User: The target is the DNA endonuclease I-HmuI-like NUMOD-like domain-containing protein.

Target sequence: MRAVRKFTTGDNPICIAEYKSASEAARELGVKGISNIIKCCNGELEKAYGYNWEFVDQDMDYQVDDMQRVKTLQNEFYTNKKYKHIVPPFIINQYSINHTLMTQWRSVADACNALGLKSSPQVYDCLNGKVGCAHGYIWEYINQNSL

Starting binder: GLFEFMRSQVLQAFRRFEAKENPSAEDAEEALGYAIQFADAVYGSGERSPEALREAREYLERAKSYVEEVER

Computed backbone of the complex, before any changes:
Amino acid sequence: MRAVRKFTTGDNPICIAEYKSASEAARELGVKGISNIIKCCNGELEKAYGYNWEFVDQDMDYQVDDMQRVKTLQNEFYTNKKYKHIVPPFIINQYSINHTLMTQWRSVADACNALGLKSSPQVYDCLNGKVGCAHGYIWEYINQNSL
Amino acid sequence: GLFEFMRSQVLQAFRRFEAKENPSAEDAEEALGYAIQFADAVYGSGERSPEALREAREYLERAKSYVEEVER
Repeated sequence: MRAVRKFTTGDNPICIAEYKSASEAARELGVKGISNIIKCCNGELEKAYGYNWEFVDQDMDYQVDDMQRVKTLQNEFYTNKKYKHIVPPFIINQYSINHTLMTQWRSVADACNALGLKSSPQVYDCLNGKVGCAHGYIWEYINQNSL
Repeated sequence: GLFEFMRSQVLQAFRRFEAKENPSAEDAEEALGYAIQFADAVYGSGERSPEALREAREYLERAKSYVEEVER
């Protein structure tokens, strides 16, 4: 969804509201359709429902930039020998369904790679307690300092 | 939930580092470890909202600055 901003008309427009979508804006105004708001945002209309309207497009560009930076920092951490000695504060225990400890992992990614698992979100759902098991195993975080 | 738990751990590690007048390399590395695990959870869980990615980035950047500080 694309957020929209509502402005006063005139020589010095003032932003008076922001909505998470044109649909939300239409709902708040009590109007049935979004097409006039969208046309105003696209520059096809000067105003809609007595206001000027603009899209807020920063979320997509922001997300892509942050994602790339996070991936760069993660890659540096896992590949740079400077950081090889850093022990993660929590390790991941893999148990059989009868709760017998099988393997301890430094990360979910390592476990998925070694076991040939394509889907890490299921493991995180288990670690978070949303499900009782994932991929046929029980997964738990273990605080290194509590061992 | 998972993000709230992980966030708490990151912020506590940051507070421990910042409370010390002469933090050690181990203190900085602990903070980095928590920040990395937060980022792993954001990325690996598939919940890559703009807010979660920005938060993960901010924690990684701050923890990296701690490492750089103790290396001087």

All structures here are computed models, and the binding outcomes are predicted from them rather than measured.

What happens with Q to F at position 9 and G to Y at position 46 of the binder?

Expert: This mutant comes out ahead in the prediction and becomes the baseline. In helix 1, F9 rests against target F90, as glutamine does. In the loop, glycine has no steady contact, whereas Y46 lies against target P121 and D125. Added aromatic packing probably helps, though neither substitution is isolated.

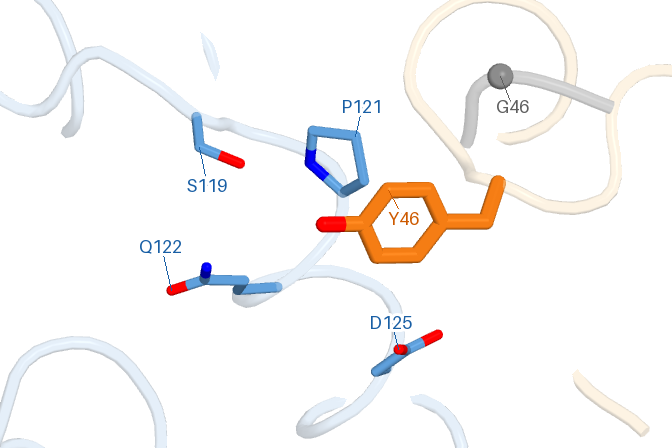
G to Y at position 46, with the old residue gray, the new one orange, and target S119, P121, Q122 and D125 blue. In every panel, a dashed line is a polar contact in that particular model; some don't hold up in repeat predictions, and the text doesn't count them.

User: What about I to V at position 36?

Expert: It is predicted to be harmless, and the baseline stays. Both residues reach from helix 2 to target F77 and Y78, so isoleucine's extra carbon seems dispensable.

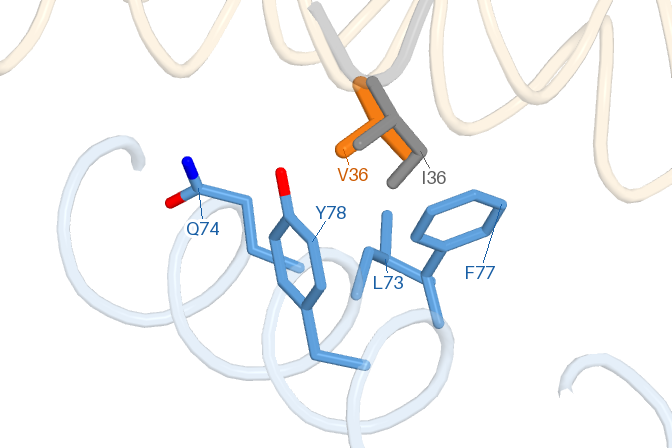
I to V at position 36, beside target F77 and Y78.

User: And E to T at position 30?

Expert: The mutant is level by the score and is not kept. Either side chain on helix 2 only grazes target N145.

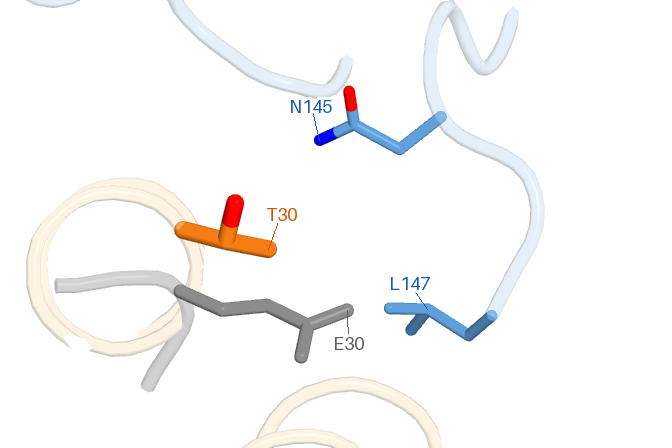
E to T at position 30, near target N145 and L147.

User: How do F to Q at position 9 and Y to S at position 46 fare?

Expert: They are expected to reduce affinity and are dropped. Q9 still meets target F90 and adds a hydrogen bond to target N143. S46 hydrogen-bonds to target D125 but gives up tyrosine's packing there and on P121. The polar bonds apparently cannot replace the rings.

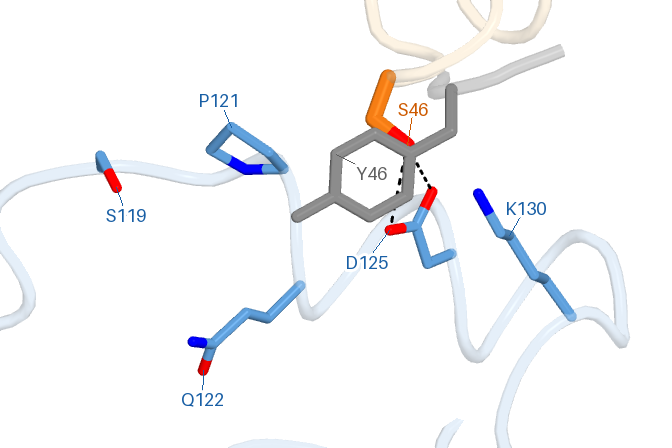
Y to S at position 46, with target P121 and D125.

User: What about L to F at position 32 with R to V at position 54?

Expert: This pair is inferior by the score, so the baseline stands. F32 keeps leucine's contacts with target F77 and Y83. In helix 3, V54 loses arginine's salt bridge to target D66 and its packing on target Y62, a plausible but unisolated cause.

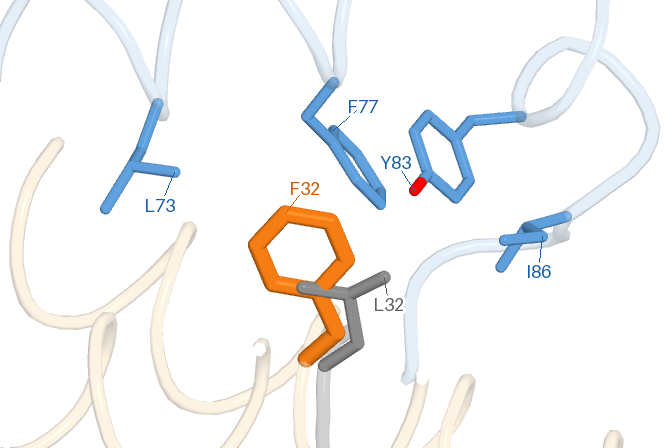
L to F at position 32, beside target F77 and Y83.

User: And L to Y at position 32, D to E at position 40, K to Y at position 64 and V to A at position 67?

Expert: Together they are predicted to be harmful, and none is kept. Y32 retains its packing and bonds to the backbone of target L73. In helix 2, the longer E40 holds target Y78 but loses hydrogen bonds to target Q74 and Y124. Y64 trades a salt bridge with target E76 for packing on L73, while position 67 stays peripheral. The lost polar contacts may be responsible.

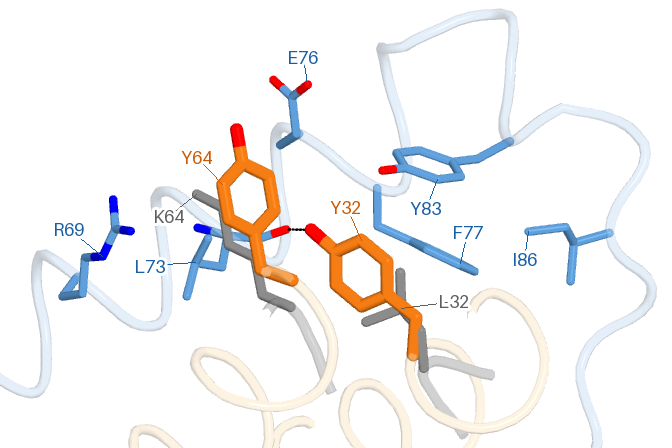
L to Y at position 32 and K to Y at position 64, with target L73, E76, F77 and Y83.

User: What does R to E at position 57 do?

Expert: It is predicted to be tolerated, leaving the baseline unchanged. Arginine pairs with target D65 and D66 but sits near the target's positive R69. Glutamate pairs with that R69 but sits near negative D66. Either charge seems to meet both attraction and repulsion.

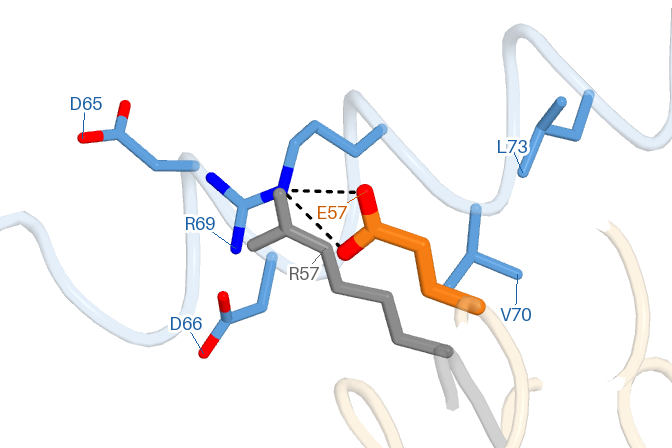
R to E at position 57, among target D65, D66 and R69.

User: And Y to T at position 43?

Expert: This mutant is far superior by the score and becomes the baseline. Tyrosine, late in helix 2, packs against and hydrogen-bonds to target K71, whereas threonine bonds to target Q74. A compact polar group probably fits better beside binder D40, which bonds to the same glutamine.

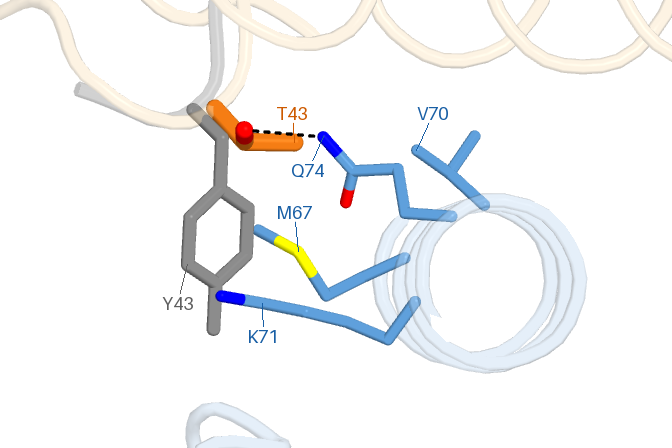
Y to T at position 43, with target K71 and Q74.

User: What about L to M at position 32 and L to I at position 60?

Expert: The prediction is about even, so both leucines stay. M32 preserves contact with target F77, Y83 and I86. In helix 3, I60 keeps target L73 but loses V70. Similar hydrophobic residues appear acceptable here.

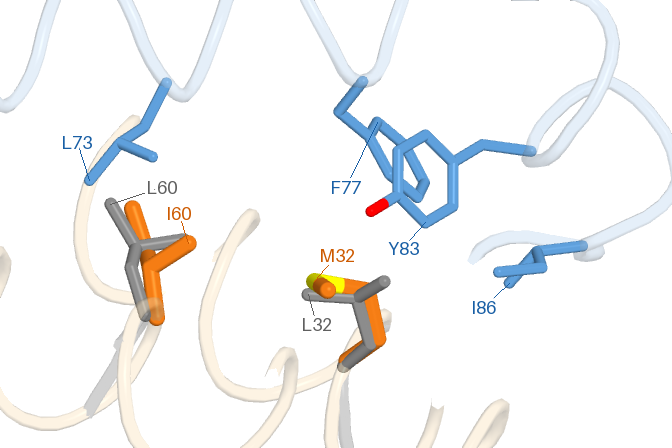
L to M at position 32 and L to I at position 60, near target L73, F77 and Y83, with the old binder overlaid on the new pose.

User: How about F to Q at position 5, D to A at position 40, A to P at position 56 and E to M at position 71?

Expert: The set is predicted to be very damaging and is discarded. Q5 loses target F90, A40 forfeits the hydrogen bonds to target Q74, Y78 and Y124, and M71 gives up the salt bridge with target K82. Position 56 has little contact to lose, but proline may distort helix 3. Any of these could contribute.

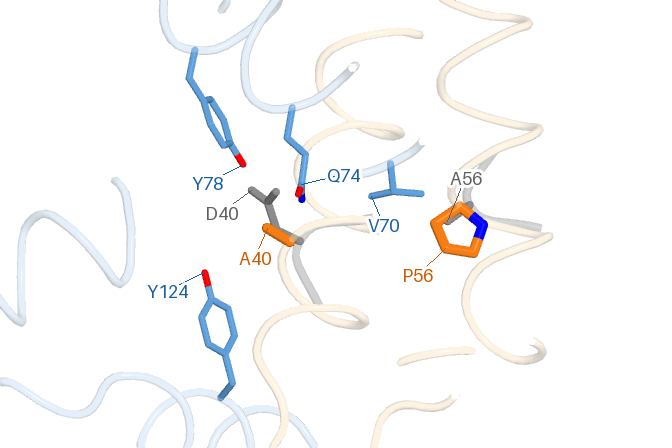
D to A at position 40 and A to P at position 56, with target V70, Q74, Y78 and Y124.

User: And A to S at position 19?

Expert: Affinity is expected to hold steady, and alanine stays. Neither residue at this helix 1 site makes lasting contact with the target.

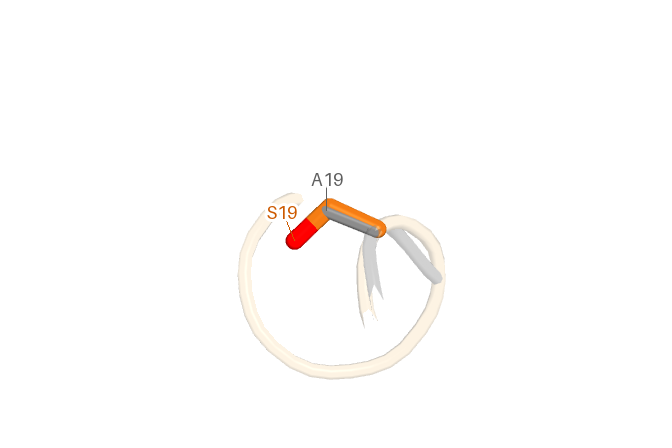
A to S at position 19, with the old binder overlaid on the new pose and no target residue close enough to draw.

User: What follows from L to K at position 2 and Q to E at position 37?

Expert: The mutant comes out behind in the prediction and is set aside. Leucine nestles against target Y124, N128 and Y141, whereas lysine only brushes target K130. E37 still touches target P89 and F90 but loses P88 and the hydrogen bond to F90's backbone, perhaps because glutamate lacks glutamine's donor group.

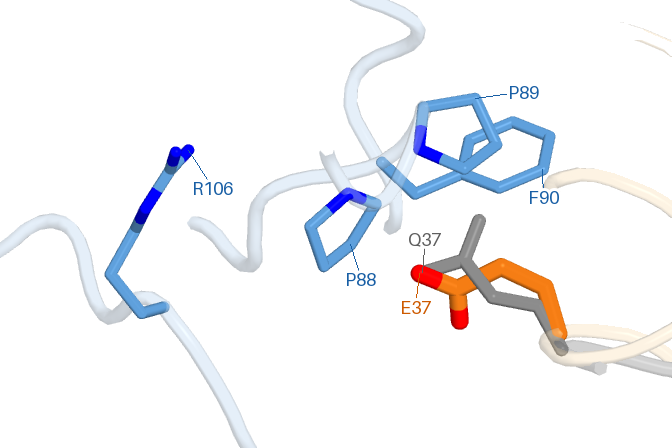
Q to E at position 37, beside target P88, P89 and F90.

User: What about E to D at position 29?

Expert: It ties by the score and is not adopted. Aspartate keeps this helix 2 site's contact with target I86 and adds a hydrogen bond to target H85, possibly offset by losses elsewhere.

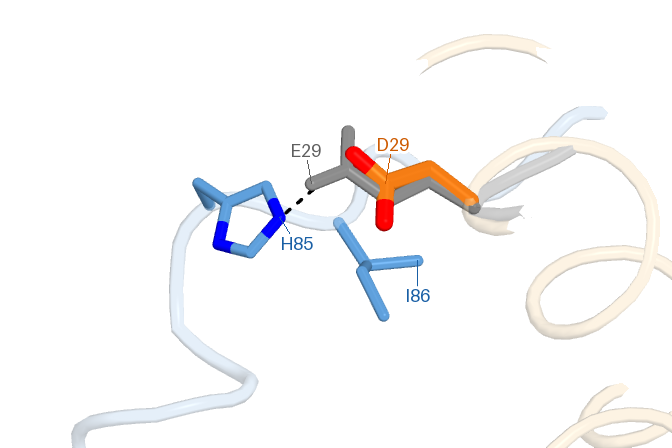
E to D at position 29, near target H85 and I86, with the old binder overlaid on the new pose.

User: And Q to L at position 37 with A to Y at position 39?

Expert: These are expected to reduce affinity sharply, so the baseline holds. L37 loses the bond to target F90's backbone and moves toward target F77 and Y78. The bulky Y39 meets target V70 instead of Q74. The binder shifts, separating its M6 and F9 from target Y141 and F90. Lost anchoring, crowding or both could explain this.

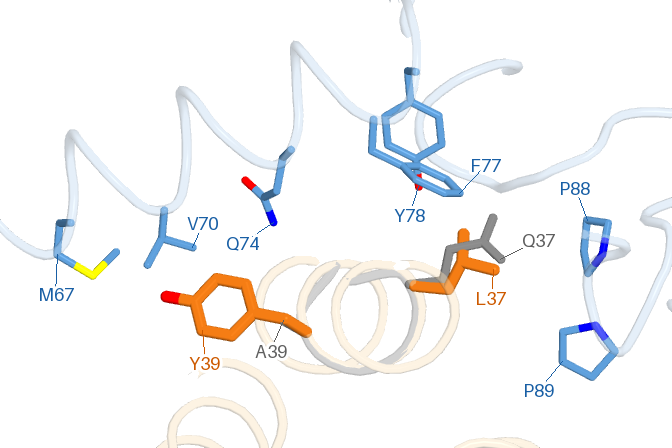
Q to L at position 37 and A to Y at position 39, near target V70, Q74, F77 and Y78, with the old binder overlaid on the new pose.

User: What does E to A at position 29 do?

Expert: It is predicted to be harmless but is not carried forward. Alanine largely loses glutamate's contact with target I86, suggesting that this contact contributes little.

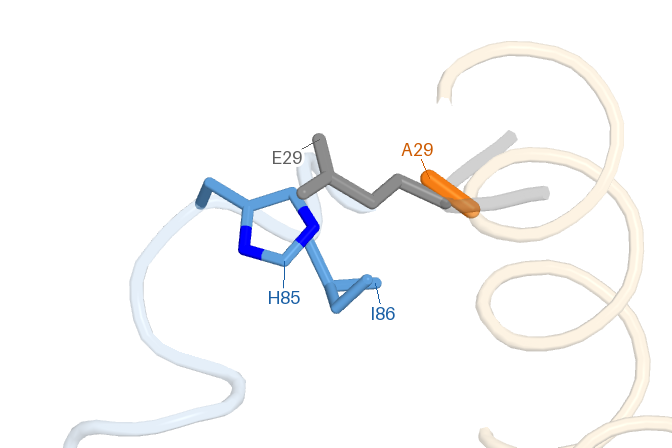
E to A at position 29, with target H85 and I86.

User: How about F to Q at position 9, D to E at position 40, T to Y at position 43 and Y to G at position 46?

Expert: This mutant is far inferior by the score and is dropped. Q9 keeps target F90 and bonds to N143, while G46 loses target P121 and D125. E40 and Y43 both lose their bonds to target Q74, with the tyrosine settling against target M67, V70 and K71. Undoing the earlier gains probably explains much of the decline.

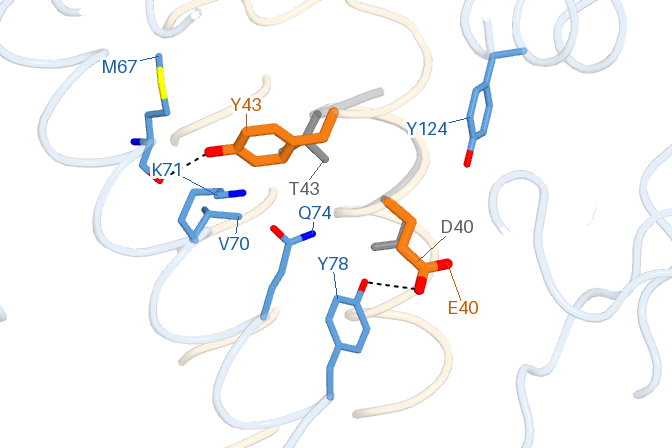
D to E at position 40 and T to Y at position 43, with target M67, K71, Q74 and Y78.

User: And E to L at position 30, G to A at position 33, K to M at position 64 and R to Q at position 72?

Expert: The combination is predicted to be advantageous and becomes the baseline. L30 exchanges a hydrogen bond to target N145 for packing against N145 and L147. A33 rests on target P89, which glycine hardly reaches. M64 swaps the salt bridge with target E76 for contact with target L73 and Y83. Position 72 has no steady contact either way. Broader nonpolar packing may be the benefit, but no single substitution can take the credit.

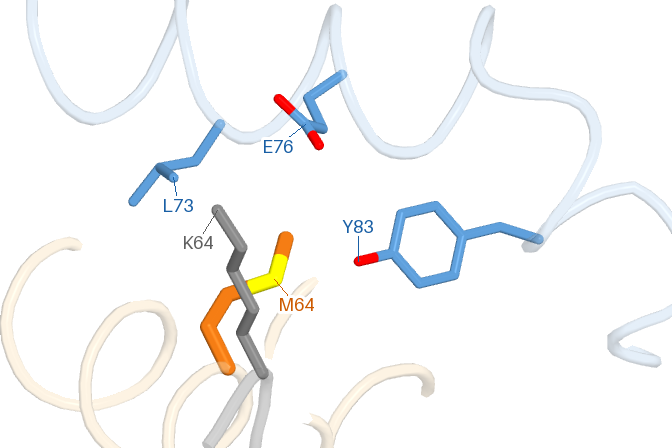
K to M at position 64, among target L73, E76 and Y83.

User: What about Q to F at position 37, A to I at position 41, L to Y at position 60 and E to L at position 61?

Expert: They come out far behind in the prediction and are not kept. F37 gains target Y141 but loses the backbone bond to target F90. I41 meets target Y141 instead of Y124, Y60 trades target V70 for F77, and L61 loses the salt bridge to target R69. Extra hydrophobic bulk seems a poor replacement for these polar links.

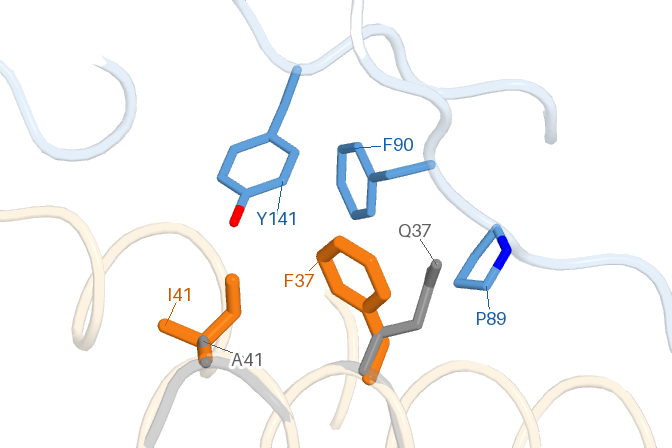
Q to F at position 37 and A to I at position 41, near target P89, F90 and Y141, with the old binder overlaid on the new pose.

User: Which design is best overall?

Expert: The baseline carrying F9, L30, A33, T43, Y46, M64 and Q72, which is predicted to be far superior to the start: GLFEFMRSFVLQAFRRFEAKENPSAEDAELALAYAIQFADAVTGSYERSPEALREAREYLERAMSYVEEVEQ

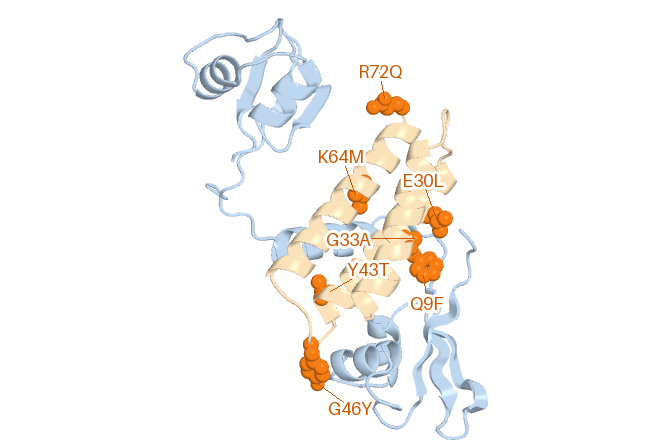
The final complex, with the target pale blue, the binder pale orange and side chains that differ from the start as orange spheres.

User: What does this target want from a binder?

Expert: The predictions favor compact polar anchors amid hydrophobic packing. The clearest is T43, bonded to target Q74. D40, bonded to target Q74 and Y78, and Q37, bonded to target F90's backbone, also look important, since every mutant replacing either falls behind, though always with other substitutions present.

Around them, the favored design has aromatic residues at 9 and 46 for target F90 and P121, leucine at 2 for target Y124 and Y141, and nonpolar residues at 32, 36, 60 and 64 for the patch around target L73, F77 and Y83. Binder L30 and A33 extend that packing, while R54, E61 and E71 complement target D66, R69 and K82. Positions 19, 29 and 57 appear permissive.

The predictions argue against tyrosine at 43 and, less certainly, against charge at 2, bulk at 39 or 41, proline within helix 3, and trading the polar anchors for hydrophobic side chains.